# Binding a helical face of 3-dehydroquinate dehydratase

A helical surface that mixes hydrocarbon with polar groups poses a problem of fit: a partner must cover the nonpolar side chains while leaving their polar neighbours either water or a hydrogen bond. The site considered here, on 3-dehydroquinate dehydratase from a Myxococcales bacterium, sets leucine, valine and alanine among glutamines, glutamates and arginines. A 79-residue minibinder meets it with a helix and the strands of a β-sheet.

Target sequence: MKIAVLNGPNLNLLGQREPELYGTTTLVDIEQQMQTLAEALRVELTFGQYNGEGELVTALQAADRVDGVILNAAAYTHTSIALRDAVLAIRPPVWGVHLTDPSTREDFRRIDYLADVVFNQTVGRGPEGYLVALQSLIQTLRTEG

Starting binder sequence: DIEKIKELAKELAENGNKVVLFSEEEKDDEYFYILVKTPKGKILYMVYKYDKKTGKAELPSVTASEKLSKIAQKFLEQQ

A model of the two together, with the target as the first chain:
Amino acid sequence: MKIAVLNGPNLNLLGQREPELYGTTTLVDIEQQMQTLAEALRVELTFGQYNGEGELVTALQAADRVDGVILNAAAYTHTSIALRDAVLAIRPPVWGVHLTDPSTREDFRRIDYLADVVFNQTVGRGPEGYLVALQSLIQTLRTEG
Amino acid sequence: DIEKIKELAKELAENGNKVVLFSEEEKDDEYFYILVKTPKGKILYMVYKYDKKTGKAELPSVTASEKLSKIAQKFLEQQ
């Protein structure tokens, strides 16, 4: 079983900026925690982080070859029909991740172009939300076979 | 589904991890805990909340750490 973990803009700065909002956990820390879980379940992971919308679109298209996708689209969640169309174009289930609850932030973050096209999502759980998404996606993929 | 939680714990053990599965009841809910120690010494634990009246489970809580609470570590060492 192969799962692609795709991260959108600015997530490479996680743990450095706005620690009051996002804490001190880095993207590398999250990847290591996800790798621990995946190894325990004998799942192969790939990781990518992209600041460009087009790069993330291309990465989603390339993930058509894997069994499942975990996507934190970051700000593009609120702006990108292109990502929405990419999610619709690929066959694997996409599990969305949001570190914070958008409803508690700026009003313009309430628009979510991906929520109705992703298979499921985890919201407002911080870095744990990636682990929840990964475990839940693996369990879904193994129970649907 | 409770049987799928038990199957997950069995699969984790068959993959070479040390695994403890236990549960607690609280009124209308039952909580299932899967405590995992990997061969590399890494710690995972998962908590599933199960509503006994509806038979529905919520999304789990999942934690991965090189360090675990003193209580969880002692519990794993007793198994």

All structures and effects on binding described here come from computational prediction, not from laboratory measurement. Each mutant is made from the current lead, initially the starting binder, and compared with it. Target residues are marked as such; all others belong to the binder.

1. L8F/E11F places two aromatic rings on the first helix, where L8 grazes target L41 and Q135, and E11 forms a salt bridge with target R142. In this mutant, predicted binding is greatly diminished. No reliable bound arrangement emerges, so new contacts cannot be assigned. Crowding by the rings is a possible cause, but the two edits cannot be judged separately.

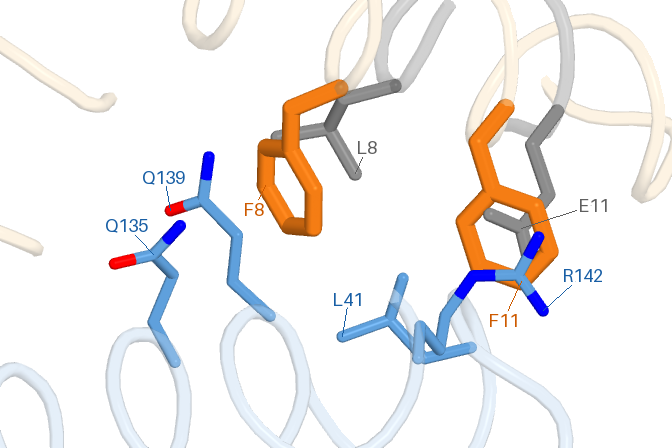
Close-up of L8F/E11F, with old side chains in gray, new ones in orange, and target L41, Q135, Q139 and R142 in blue. These views use one predicted model apiece and draw its polar contacts as dashes; the text goes by what most predictions agree on, which may be fewer bonds.

2. K4R/L12H alters the same helix, where K4 rests on target T143 and L12 covers target A40 and L41. The expectation is that the pair weakens binding severely. The binder can no longer be placed with confidence. A polar imidazole plausibly makes a poor cover for two nonpolar residues, although the arginine may also contribute.

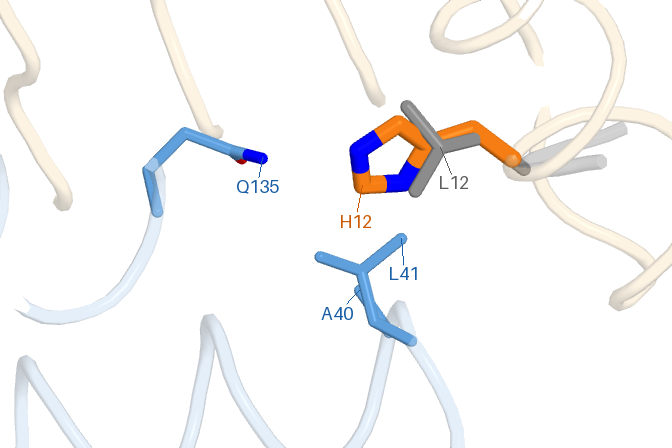
L12H with target A40, L41 and Q135.

3. L44F enlarges a residue of the third strand that lies against target T36 and L37. Much weaker binding is computed for this edit. Phenylalanine touches the same two residues, so the contacts alone do not explain the loss. A broad, rigid ring probably fits this part of the helix less well than an aliphatic side chain.

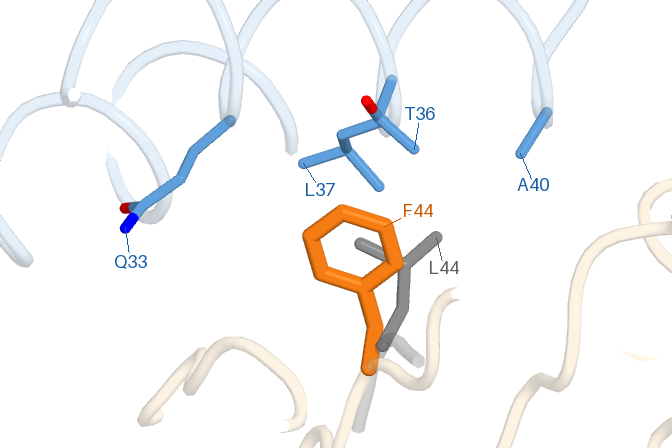
L44F with target Q33, T36, L37 and A40.

4. A64L extends a methyl group on the fourth strand that touches target Q33. The mutant shows diminished binding in the prediction. Leucine reaches target T36 as well as Q33, so wider contact need not mean better fit. Its length, with the branch set away from the backbone, may be awkward in this space.

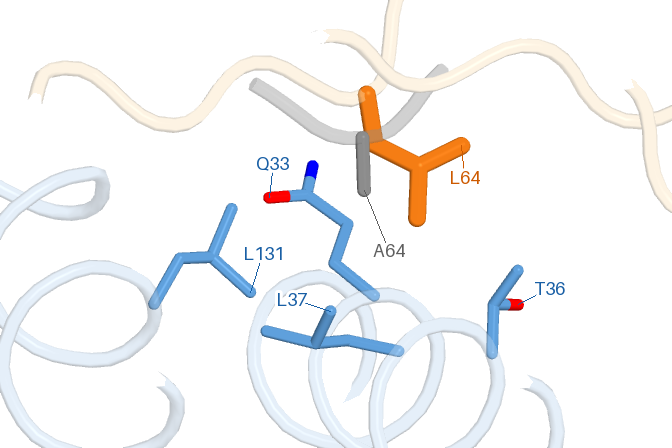
A64L with target Q33, T36, L37 and L131.

5. K40H replaces a loop lysine that pairs with target E39. The edit is expected to leave binding about the same, and it is not carried forward. Histidine makes no lasting target contact, while L59 gains one with target V132. The lost salt bridge may be worth little, as is common where water competes for both charges.

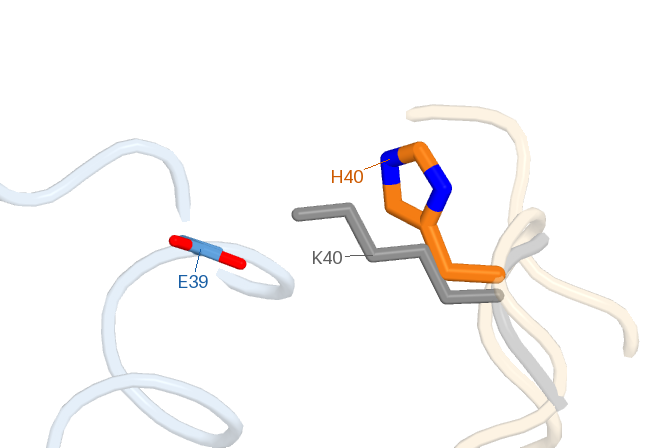
K40H with target E39.

6. N15E puts an acid in place of a helix amide that hydrogen-bonds to the backbone of target A40 and both touches and bonds to target R42. The computed result is weaker binding. Glutamate forms a salt bridge with that arginine, but the original hydrogen bonds disappear. Asparagine can donate a hydrogen bond to a backbone carbonyl and a carboxylate cannot, which may account for the difference.

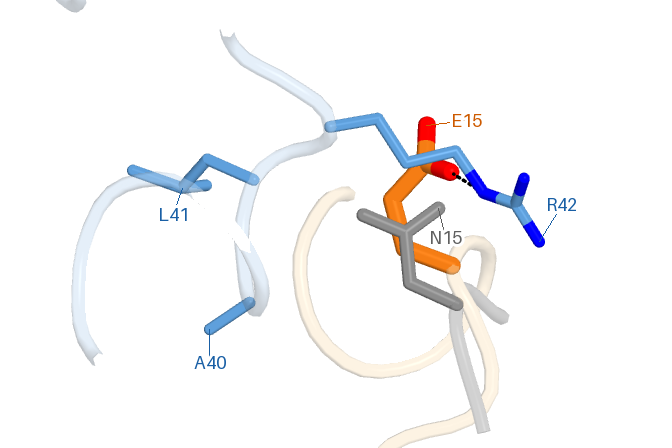
N15E with target A40, L41 and R42.

7. L44I/P60V changes two strands. L44 lies on target T36 and L37, while P60 touches target V132 and bonds through its backbone to target R125. Predicted binding is enhanced, and this mutant becomes the current lead. I44 keeps both partners, and V60 keeps only the backbone bond. L59 shifts from target W95 to target V132 and Q135, A64 gains target T36, and N17 loses its packing against target A40. Both new residues are β-branched, a shape that favors strands and may help seat the sheet, but neither can be credited alone.

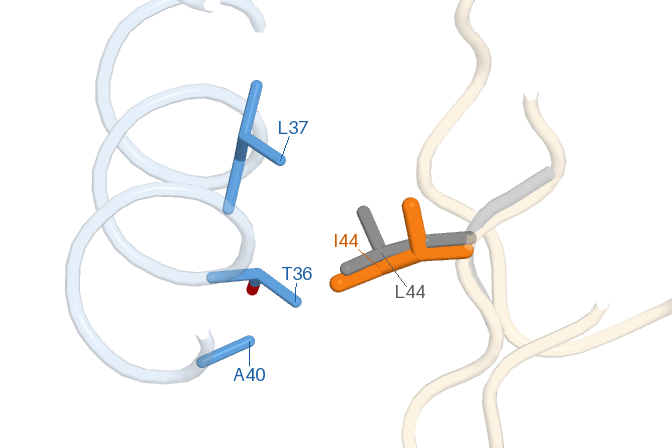
L44I with target T36, L37 and A40.

8. E11K/K40Q reverses one charge and neutralizes another, at residues that form salt bridges with target R142 and E39, respectively. The prediction is that binding stays essentially unchanged, and the current lead stands. K11 only brushes the arginine, and Q40 has no steady partner. Y48 gains a hydrogen bond to target Q139, while V62 loses contact with target Q135. Both ion pairs appear dispensable.

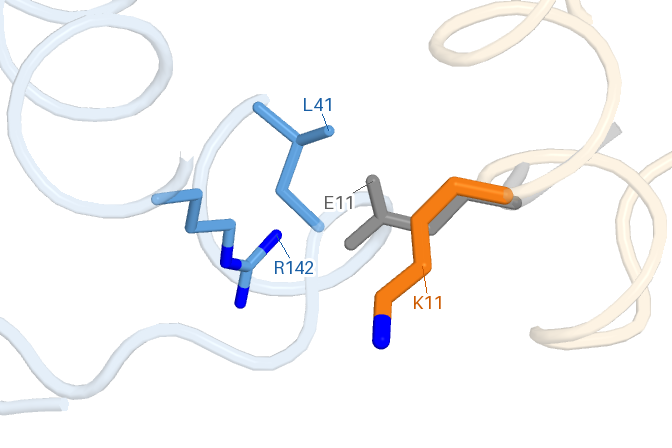
E11K with target L41 and R142.

9. L59R introduces a charge on the fourth strand, where leucine now covers target V132 and Q135. Computed binding is far weaker, and no dependable complex is obtained. A likely explanation is that the guanidinium group would have to shed water to occupy a place suited to hydrocarbon.

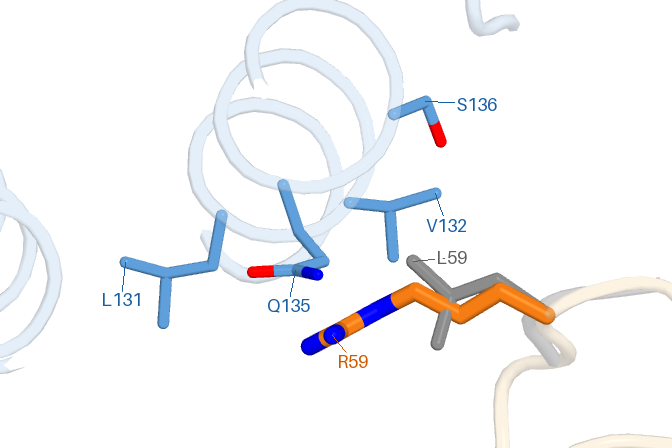
L59R laid onto the earlier design's pose, with target L131, V132, Q135 and S136.

10. A64E replaces the alanine that now touches target Q33 and T36. For this mutant, modelled binding is diminished. Glutamate retains both partners, N17 again rests against target A40, and K4 leaves target T143. As with leucine, the side chain may be too long, and partial burial of its charge could add to the cost.

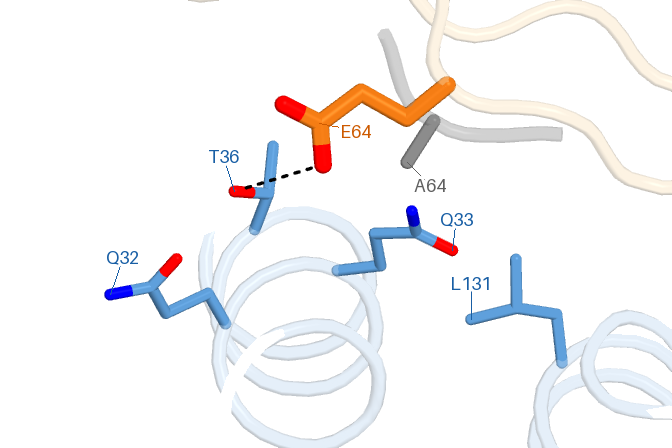
A64E with target Q32, Q33, T36 and L131.

11. L8M/E14Q changes two helix residues in glancing contact, L8 with target L41, Q135 and Q139, and E14 with target R42. The pair is expected to weaken binding. Methionine settles against all three neighbours, Q14 still only skims the arginine, and Y48 gains a hydrogen bond to target Q139. These contacts do not explain the loss. Ordering a flexible methionine or removing a negative charge near the arginine could each carry a penalty.

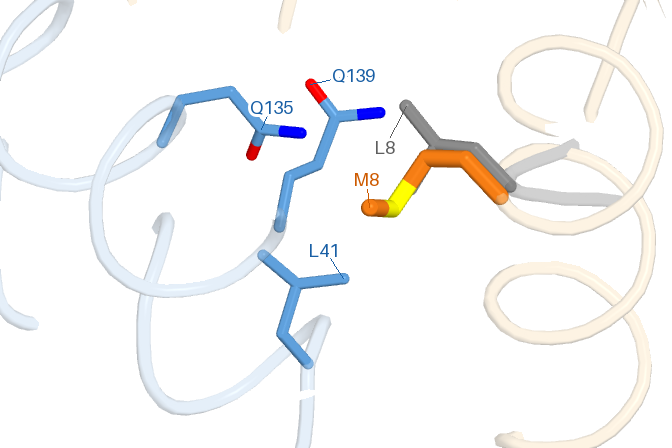
L8M with target L41, Q135 and Q139.

12. I44Q substitutes an amide for the hydrocarbon lying against target T36 and L37. The computation gives much weaker binding, with no trustworthy placement of the binder. Taken with the phenylalanine result, this suggests that position 44 needs both nonpolar character and a compact, branched shape.

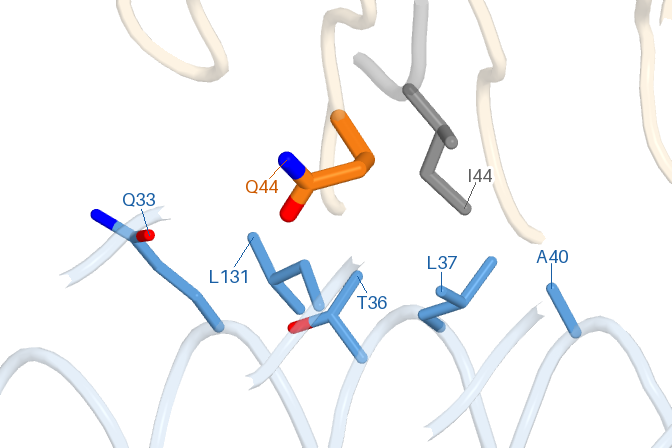
I44Q with target Q33, T36, L37, A40 and L131.

13. E14D/N15D installs adjacent aspartates. E14 grazes target R42, while N15 hydrogen-bonds to that arginine and to the backbone of target A40. The mutant has diminished predicted binding. D14 makes no steady contact, and D15 exchanges the hydrogen bonds for a salt bridge with the arginine. The links from E11 to target R142 and from N17 to the backbone of target A40 also go. The resemblance to N15E points to the missing amide donor, though E14D may share the responsibility.

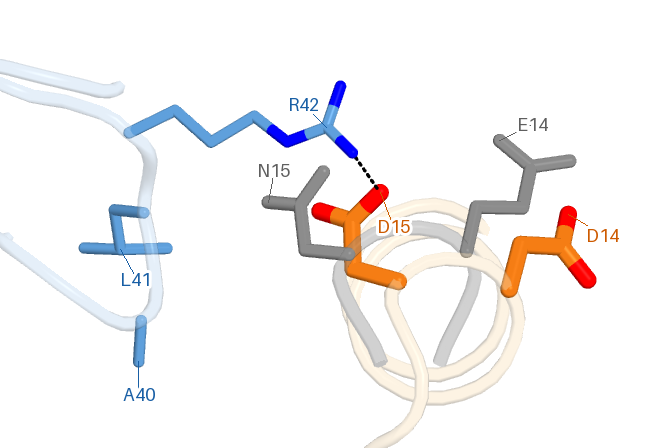
E14D/N15D with target A40, L41 and R42.

14. A64V adds two methyl groups to the alanine beside target Q33 and T36. The prediction is that this strengthens binding, and the mutant becomes the current lead. Valine keeps both partners and reaches target L131, although K4 leaves target T143 and N17 loses its bond to the backbone of target A40. Branching close to the backbone probably fills nearby space without the extra length of leucine or glutamate, and it suits a strand as well.

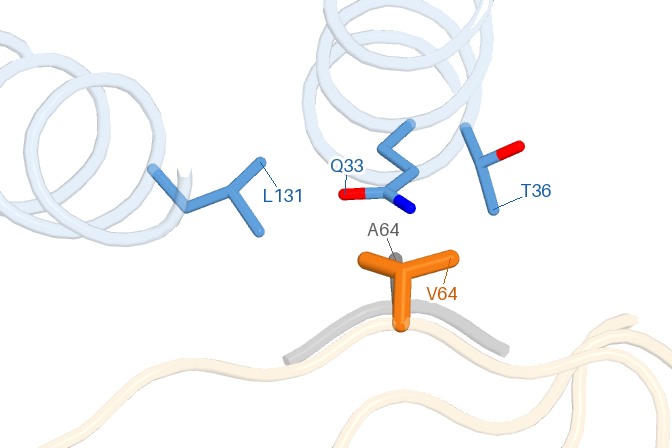
A64V with target Q33, T36 and L131.

15. E11L/V60D removes the charge paired with target R142 and adds one at the residue whose backbone bonds to target R125. Computed binding is roughly unaltered, and neither edit is kept. L11 makes only slight contact with target R142, while D60 preserves the backbone bond. S61 loses its hydrogen bond to target E128, and N15 now bonds to target R42 through its own backbone. Position 60 may tolerate such different side chains because its main chain makes the contact.

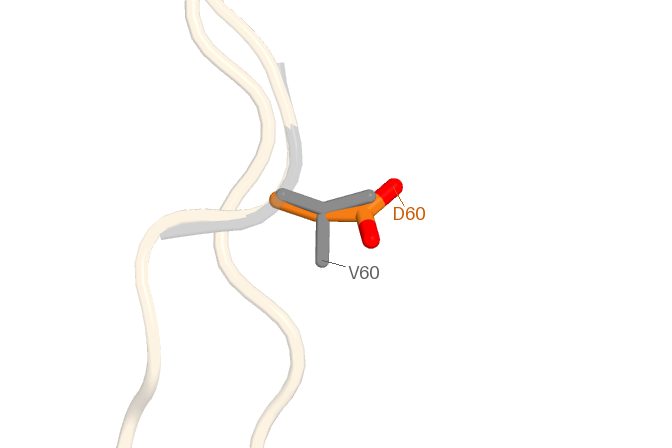
V60D, with no target residue near enough to be drawn.

16. Y48Q replaces a tyrosine on the third strand that hydrogen-bonds to target Q135. In this mutant, predicted binding is approximately preserved, and the current lead is retained. The shorter glutamine finds no regular partner, and N15 loses its hydrogen bond to target R42. Neither bond seems essential, which suggests that the value of N15 lies more in its bond to the backbone of target A40.

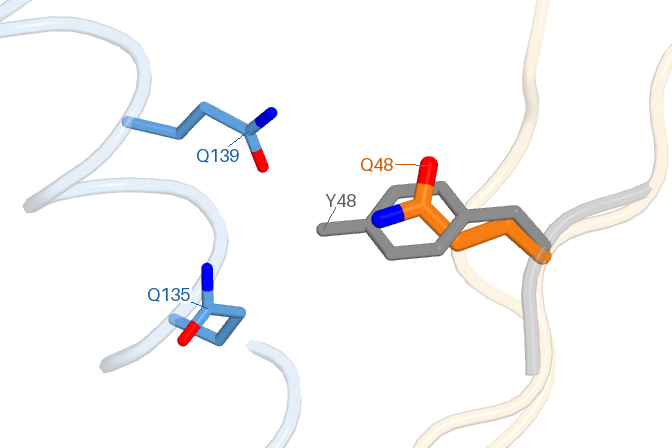
Y48Q with target Q135 and Q139.

17. D29F exchanges an acid for an aromatic ring on the second strand, at a position with no persistent target contact. Binding is expected to remain much the same, and the edit is not adopted. Phenylalanine makes no steady contact either, presumably because it lies too far from the interface.

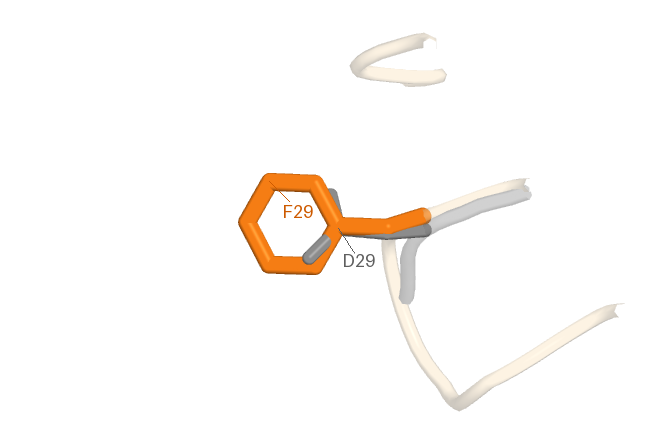
D29F, with no target residue close enough to appear.

The best design overall carries L44I/P60V/A64V. Its interface is modelled with confidence, and it is predicted to bind far better than the starting binder.

Final binder sequence: DIEKIKELAKELAENGNKVVLFSEEEKDDEYFYILVKTPKGKIIYMVYKYDKKTGKAELVSVTVSEKLSKIAQKFLEQQ

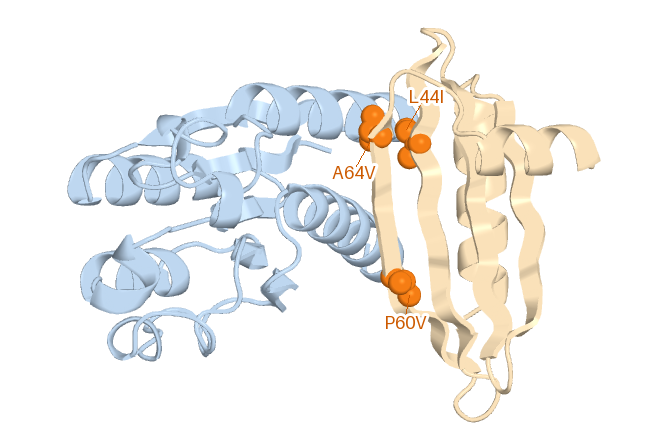
The whole final complex, with the target in pale blue, the binder in pale orange, and side chains that differ from the start as orange spheres.

Against this target, the predictions favor a sheet that presents compact aliphatic side chains to the helices. I44 covers target T36 and L37, L59 covers target V132 and Q135, and V64 fits among target Q33, T36 and L131. The evidence for β-branching is clearest at position 64, since isoleucine at 44 and valine at 60 are supported only as a pair. M46 and V62 extend the packed surface, though neither is varied. On the binder's helix, the predictions favor keeping L12 over target A40 and L41, and a neutral amide at position 15 that can donate a hydrogen bond to the target backbone.

The salt bridges from positions 11 and 40 and the hydrogen bond from Y48 appear replaceable, and position 60 keeps its backbone bond with each side chain tried. The predictions disfavor an aromatic ring or an amide at 44, arginine at 59, longer side chains at 64 and acids at 15. Replacing L8 or L12 also fares poorly, though each is examined only alongside another edit. At this site, predicted binding appears to depend more on the shape and polarity of a few closely packed side chains than on added contacts or ion pairs.